Side-chain requirements of a minibinder against a Hyphomicrobiales DUF4440 domain-containing protein

The site on this DUF4440 domain-containing protein from Hyphomicrobiales poses a problem of mixed chemistry. Leucines and other nonpolar residues lie among acidic and basic side chains, spread over helices, strands and loops. A binder must cover the nonpolar surface without burying charges that have no partner. All structures and binding effects described here are computed rather than measured, and they may be mistaken.

Target sequence: MPNLKEHILALEKSLMTPELRWSADALESVLSPDFREFGRSGLASGYRDTIAHLTSEVTPLDMTIDDFELAMVSDTVALATYRSTRRLDGGDRLESLRSSIWRRDEDGEWRMVFHQGTPARTA

Starting binder, 69 residues: SEEEKAYNFYLYLQRLREVAEQFDFDDSPEMQEFKRLLRSGNPDYFEELRRMQKTPKIRYFIAEYQDFV

The two are predicted to dock like this:
């Protein structure tokens, strides 16, 4: 089995795919019902709003992850931190520093409880 | 369901409206029309709003303020 860091990284990457982002059922399996996000927009979102927003996006996300780190806060709670780069048409890039809190639920599944994105300056 | 998808799209459009109204973006005719259609809340404009989101100016606006999750 992959170690937990590899597992959580795979989950973060999956949230960047159309398969998950455009499927409410898939998102409900990965996000905790008490999920909250403080987005790079400066606005906050909850579970239902996040699912509505992602499944309504019209442009696929072209984003990569660098500097991924996972820190165990407890046996069932992990903090993921990383840098993301979103590629835009014409070669422009948007970078963000990101954090997520993942929790292992009673069914044994890890679900995202919190996400925050902060605009970063170009590396 | 189709009803859930339509409601979700409506919620998404309301977030885009909130972002557009909170920040002072350029006042090009395209952006002004996008904001006008967003403010209407009228489902008859959903297909036009989908098409507009693929245009270069509006696509960059969305990417700049799109939240990750």

Initially, the binder's first helix lies along the target's Ala52, His53 and Ser56, its fourth helix meets the target's Arg86, Leu88 and Asp89, and its C-terminal tail reaches the target's Glu37 and His115. Each step makes substitutions in the incumbent, the best binder so far, and is compared with it.

Step 1. Together, p.Leu11Val, p.Arg15Asn, p.Glu18Gln and p.Arg50Tyr are predicted to impair binding severely. In the incumbent, binder Arg15 lies against the target's Leu43 and His53 and hydrogen-bonds to its Ala44 backbone and Ser45. Binder Leu11, Glu18 and Arg50 touch the target's Ala52, Leu43 and Val58, respectively. Asparagine may be too short to replace the arginine, but the variant has no reliable pose in which to check this.

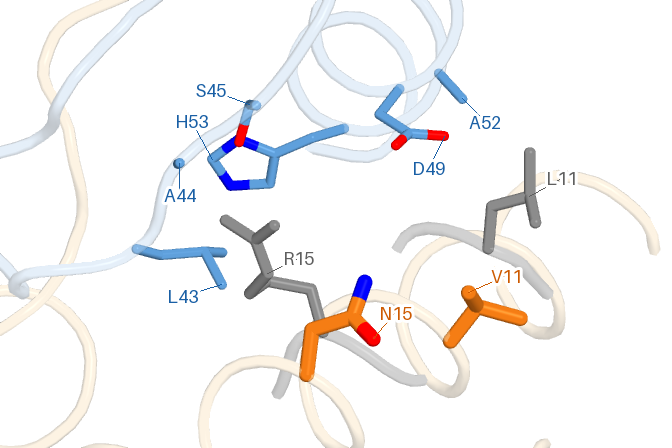
Binder p.Arg15Asn and p.Leu11Val near target Leu43, Ser45, Ala52 and His53, with old side chains gray, new ones orange and target residues blue. Throughout, dashed lines are the polar contacts of just the one model drawn; the description keeps to bonds found in a majority of the models.

Step 2. The variant with p.Asn8Ile, p.Arg15Tyr, p.Gln22Tyr and p.Tyr60Asn ranks far worse and cannot be placed with confidence. It again removes the binder's Arg15, along with Asn8, which meets the target's Ala52 and Ser56, and Tyr60, which rests on the target's Leu88. Binder Gln22 only grazes the target. Any of these changes could contribute.

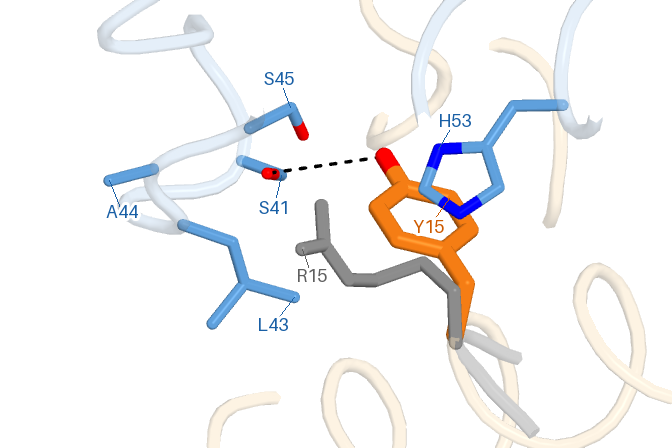
Binder p.Arg15Tyr beside target Leu43, Ala44, Ser45 and His53.

Step 3. With p.Tyr60Arg, p.Ile62Leu and p.Val69Ile, predicted binding is improved, and this variant becomes the incumbent. In the binder's fourth helix, Arg60 keeps the contact with the target's Leu88, adds its Leu94 and forms a salt bridge with its Asp92. A long aliphatic stem ending in a positive charge plausibly suits leucines bordered by an acid. Binder Ile69 retains the target's Met112 and His115, exchanges its Leu31, Phe35 and Thr50 for Leu15 and Glu37, and gains a backbone hydrogen bond to its Arg21. Binder position 62 makes no stable contact in either form. The individual contributions are unresolved.

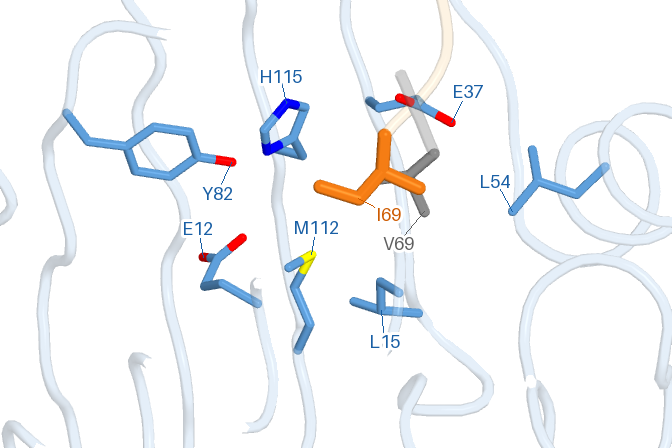
Binder p.Val69Ile among target Leu15, Glu37, Met112 and His115.

Step 4. Combining p.Arg60Tyr, p.Asp67Gln and p.Phe68Tyr greatly reduces predicted binding, leaving no dependable pose. The substitutions remove the charges that pair binder Arg60 with target Asp92 and binder Asp67 with target Arg98. They also add a hydroxyl to binder Phe68, which sits among the target's Glu37, Thr50, His53 and Leu54. Lost charge pairing is a reasonable but unproven explanation.

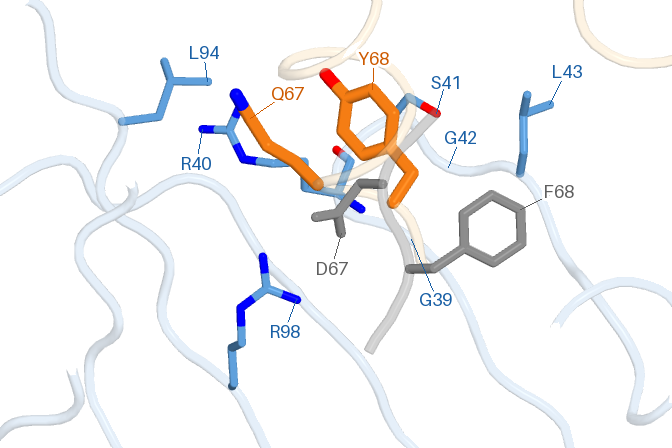
Binder p.Phe68Tyr and p.Asp67Gln, overlaid on the earlier design's pose, near target Arg40, Ser41 and Arg98.

Step 5. The pair p.Tyr12Asn and p.Arg60Leu ranks far worse. No convincing complex emerges. Asparagine lacks the broad ring that binder Tyr12 lays against the target's His53 and Ser56, and leucine at position 60 cannot form a salt bridge with the target's Asp92. Either loss may matter.

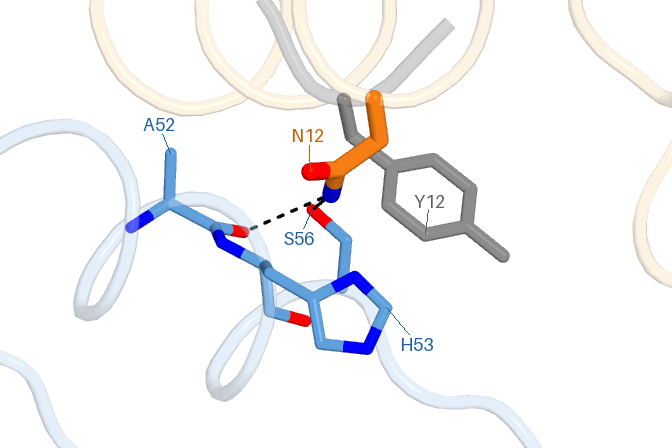
Binder p.Tyr12Asn opposite target Ala52, His53 and Ser56.

Step 6. Predicted binding falls sharply with p.Phe9Tyr, p.Leu11Tyr, p.Arg15His and p.Phe68Met. Binder Phe9 only brushes the target's Ser56, but Leu11 contacts its Ala52, Arg15 hydrogen-bonds to its Ser45, and Phe68 is extensively packed. Added bulk on the first helix or loss of the tail's ring could be responsible; the pose is too uncertain to distinguish them.

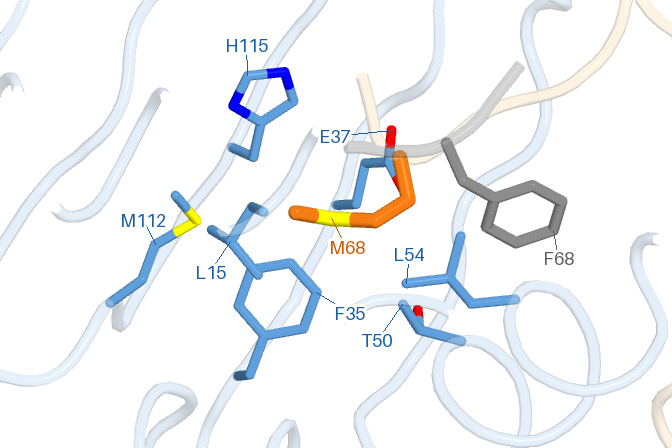
Binder p.Phe68Met with target Phe35, Glu37, Thr50 and Leu54.

Step 7. The set p.Phe9Leu, p.Pro56Phe, p.Gln66His and p.Phe68His is predicted to impair binding. Binder His68 gains a hydrogen bond to the target's Glu37 but loses phenylalanine's contacts with its Ser45 and Thr50. Binder His66 adds a hydrogen bond to the target's His53, Phe56 extends from the target's Asp89 to its Asp92, and Leu9 remains marginal. The new polar interactions apparently fail to offset lost packing, which includes contacts with the target's Val58 and Leu94.

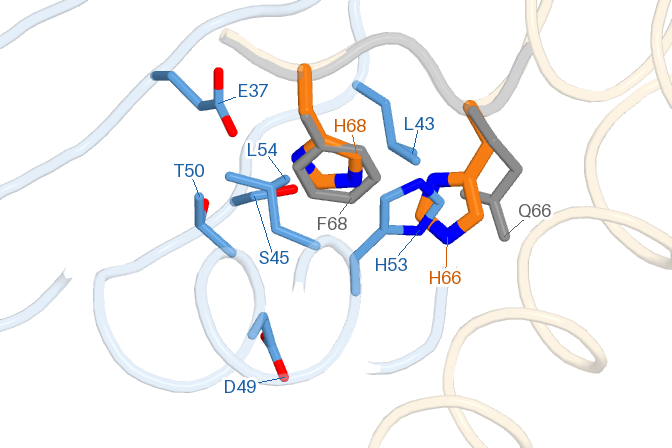
Binder p.Phe68His and p.Gln66His near target Glu37, Ser45, Thr50 and His53.

Step 8. A variant carrying p.Arg15Met, p.Phe23Thr, p.Gln53Arg and p.Phe68Gly ranks worse. Binder Gly68 offers only a backbone hydrogen bond to the target's Arg98, and Thr23 gives up the contact with the target's Leu43. Binder Met15 trades the hydrogen bond to the target's Ser45 for packing against its Leu43 and His53, while Arg53 stays on the target's Val58 and bonds to its Ser56 backbone. Removing both aromatic rings probably outweighs these gains.

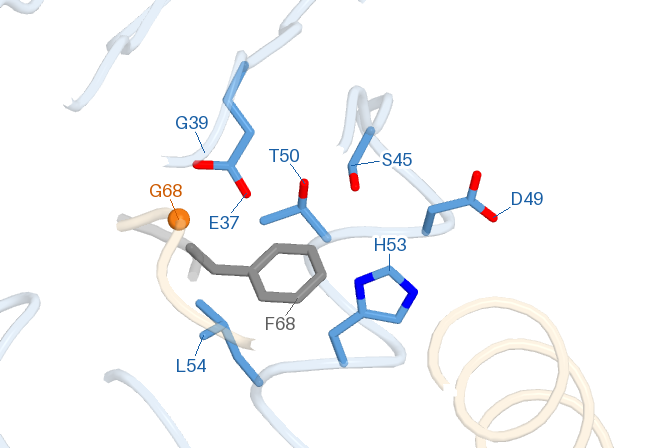
Binder p.Phe68Gly among target Glu37, Ser45, His53 and Leu54.

Step 9. The substitutions p.Leu11Ile and p.Arg15Met are predicted to improve binding, and both are carried forward. Binder Ile11 preserves the contact with the target's Ala52. Binder Met15 gives up the hydrogen bond to the target's Ser45 and lies against its Asp49 and His53, suggesting that a flexible, uncharged chain fits this helix face. Elsewhere, binder Asp67 gains a salt bridge with the target's Arg86. Methionine's presence in step 8 shows that it does not ensure a better rank, and its effect here is inseparable from that of isoleucine.

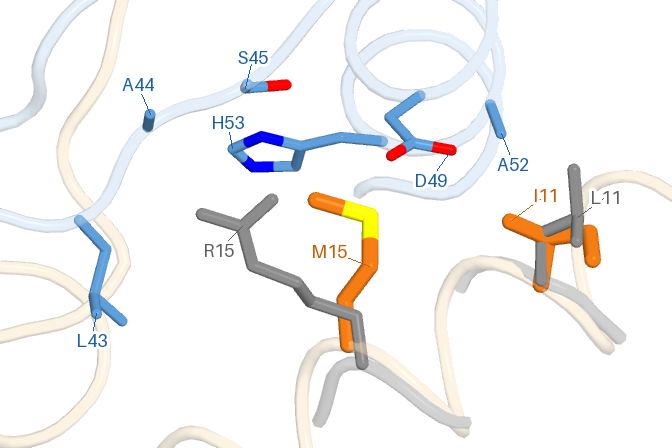
Binder p.Arg15Met and p.Leu11Ile facing target Ser45, Asp49, Ala52 and His53.

Step 10. Introducing p.Tyr12Trp, p.Arg59Tyr, p.Arg60Gln and p.Ala63Met gives a far worse rank and no trustworthy pose. The binder's fourth helix loses the arginines that pair with the target's Asp89 and Asp92. Larger side chains might also crowd the target's His53 and Ser56 at binder position 12, or its Arg86 and Leu88 at binder position 63.

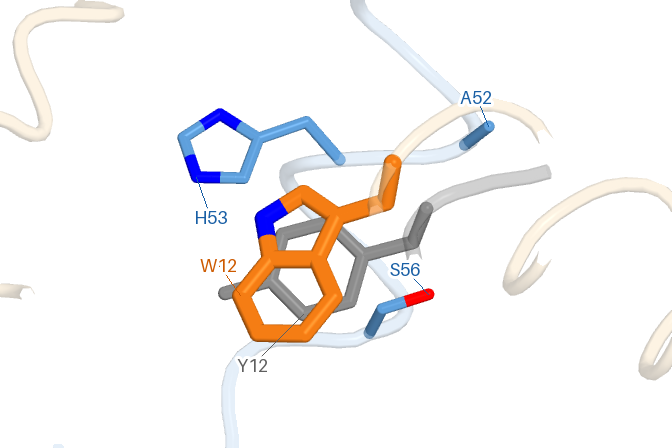
Binder p.Tyr12Trp against target Ala52, His53 and Ser56.

Step 11. With p.Tyr7Leu, p.Ala63Gly, p.Glu64Lys and p.Phe68Tyr, predicted binding is strongly reduced. The binder shifts on the target. Binder Gly63 only skims the target's Arg86 and Leu88, where alanine sat closely, and Lys64 loses glutamate's salt bridge with the target's Arg40, plausibly because the charge is reversed. Binder Tyr68 leaves the surface around the target's Glu37 and Ser45 for its Arg40 and Ser41. Binder position 7 has no lasting contact before or after.

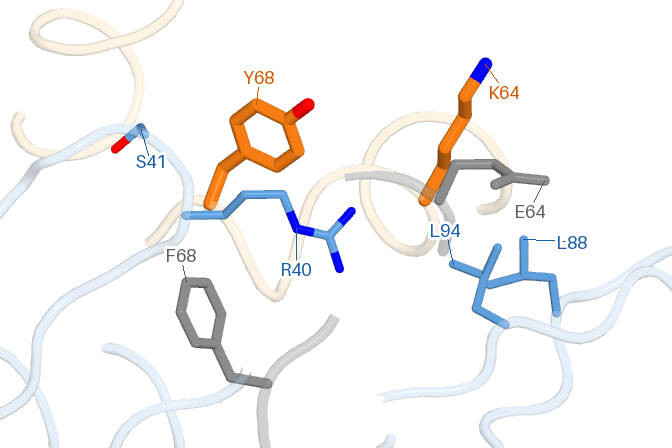
Binder p.Phe68Tyr and p.Glu64Lys near target Arg40, Ser41, Leu88 and Leu94, with the old binder overlaid on the new pose.

Step 12. The combination of p.Arg60Lys and p.Ala63Leu ranks far worse, with no credible placement. Lysine preserves the positive charge facing the target's Asp92, so charge at binder position 60 is not enough to sustain this variant. Leucine may overfill the space beside the target's Arg86 and Leu88, or lysine may reproduce arginine's geometry poorly.

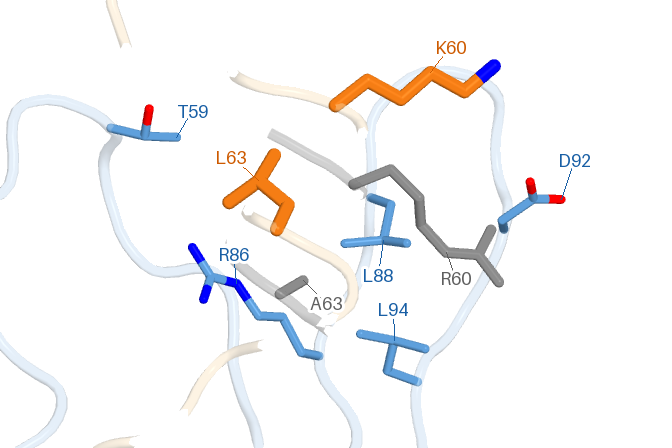
Binder p.Ala63Leu and p.Arg60Lys near target Arg86, Leu88 and Asp92.

Step 13. A large reduction in predicted binding follows p.Phe9His, p.Tyr12Ser and p.Asp67Glu. Binder Phe9 has little contact to lose, but serine removes the ring lying against the target's His53 and Ser56. Glutamate retains the charge of binder Asp67, although its extra methylene could disturb the arrangement with the target's Arg40, Arg86 and Arg98. Without a reliable pose, both explanations remain tentative.

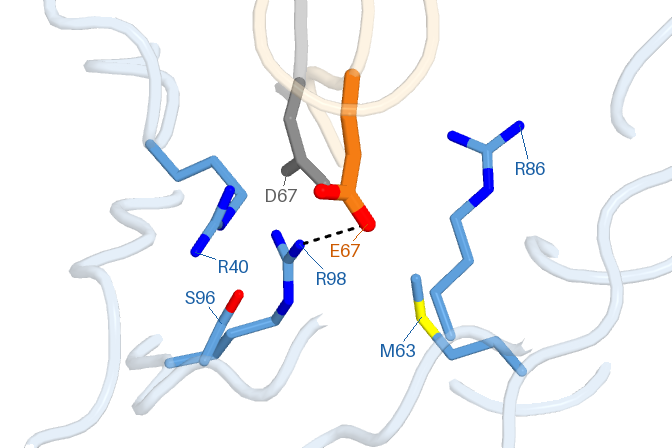
Binder p.Asp67Glu among target Arg40, Arg86 and Arg98.

Step 14. Together, p.Met15Glu and p.Glu64Met are predicted to impair binding greatly, and the complex is poorly defined. The first puts an acid where binder Met15 touches the target's Asp49, which may cause repulsion. The second removes the acid that pairs with the target's Arg40.

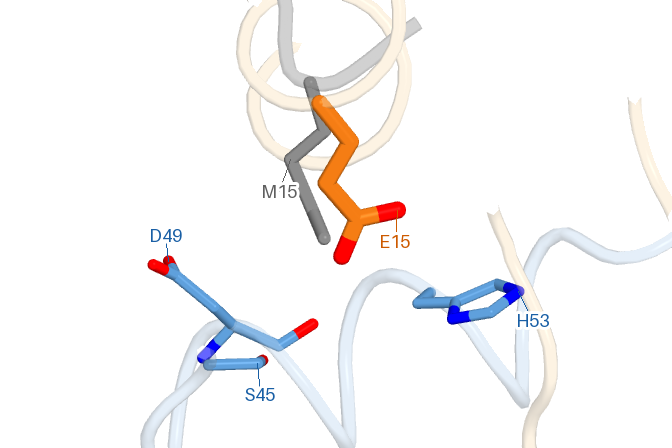
Binder p.Met15Glu, overlaid on the earlier design's pose, near target Ser45, Asp49 and His53.

Step 15. The variant with p.Arg17Leu, p.Glu48Lys, p.Gln53Met and p.Gln66Val ranks better and replaces the incumbent. In the binder's third helix, Met53 rests on the target's Val58, which glutamine only grazed, a sensible match of nonpolar side chains. Binder Val66 abandons the packing and hydrogen bond with the target's His53, and positions 17 and 48 make no persistent contact in either form. The binder's first helix regains backbone hydrogen bonds to the target's Ser56, and its Tyr12 again reaches the target's Glu57. These contacts do not identify which substitution is responsible.

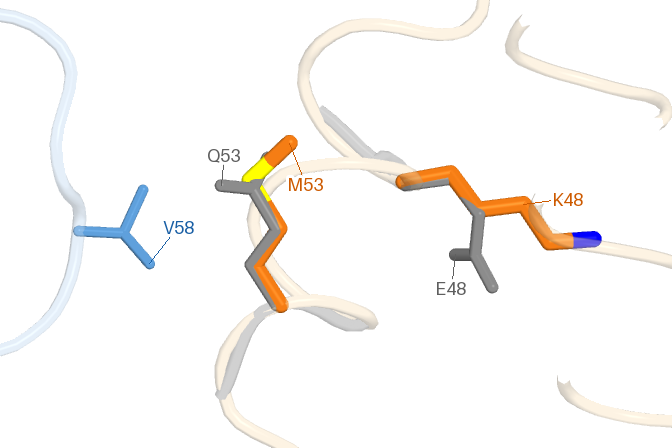
Binder p.Gln53Met and p.Glu48Lys, shown with target Val58.

Step 16. Predicted binding is reduced by p.Glu64Asp and p.Phe68Tyr. Binder position 64 is peripheral with either acid. Binder Phe68 lies along the target's Glu37, Phe38, Gly39, Leu43 and Ser45, with a backbone hydrogen bond to its Arg98. Tyrosine keeps only Glu37 of these, moving toward the target's His53 and Leu54 and hydrogen-bonding to its Glu57. The hydroxyl may favor a less useful ring position, although the aspartate could also contribute.

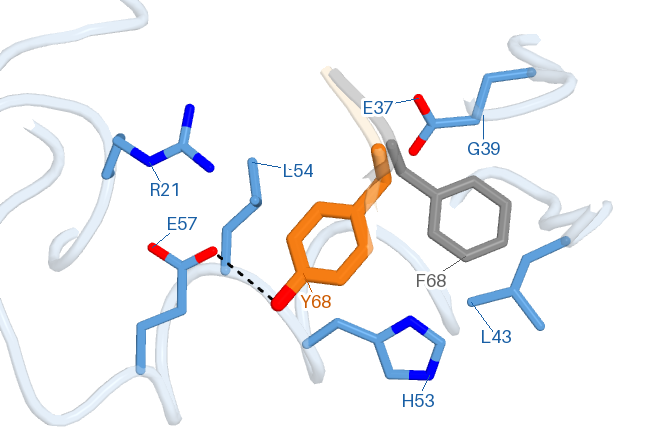
Binder p.Phe68Tyr with target Glu37, Leu43, His53, Leu54 and Glu57.

The best design is that of step 15, which also carries the substitutions from steps 3 and 9. It ranks far better than the start, and its interface is predicted with confidence.

Final binder: SEEEKAYNFYIYLQMLLEVAEQFDFDDSPEMQEFKRLLRSGNPDYFEKLRRMMKTPKIRRFLAEYVDFI

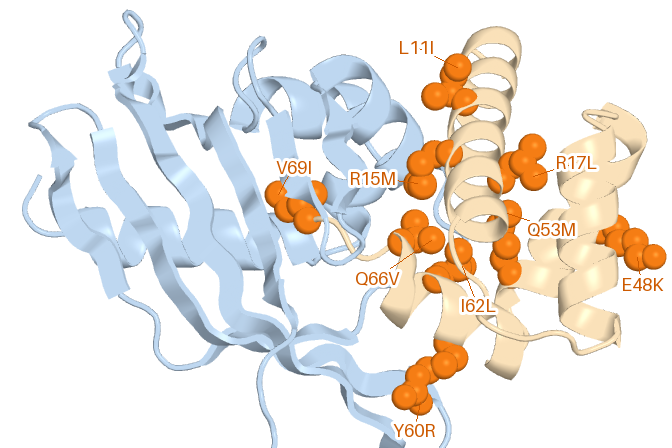
The final complex, with the target pale blue, the binder pale orange and side chains that differ from the start as orange spheres.

The predictions favor a binder that combines close packing with well-placed charges, although no substitution was tested alone. On the first helix, they favor Ile11 against the target's Ala52, aromatic Tyr12 across its His53, Ser56 and Glu57, and flexible, nonpolar Met15 against its His53. On the third helix, Met53 suits the target's Val58. The fourth helix is best served by Arg59 and Arg60 opposite the target's Asp89 and Asp92, with small Ala63 beside its Arg86 and Leu88. In the tail, the preferred residues are a short acid, Asp67, at the target's Arg40 and Arg98, an unsubstituted ring, Phe68, along its Glu37 to Gly39, and branched Ile69 against its Leu54, Met112 and His115.

The predictions argue against replacing binder Tyr12, Asp67 or Phe68, removing the arginines at 59 and 60, changing the size of Ala63, or placing an acid at position 15 near the target's Asp49. They also give little support to new hydrogen bonds gained at the expense of the packing around Phe68.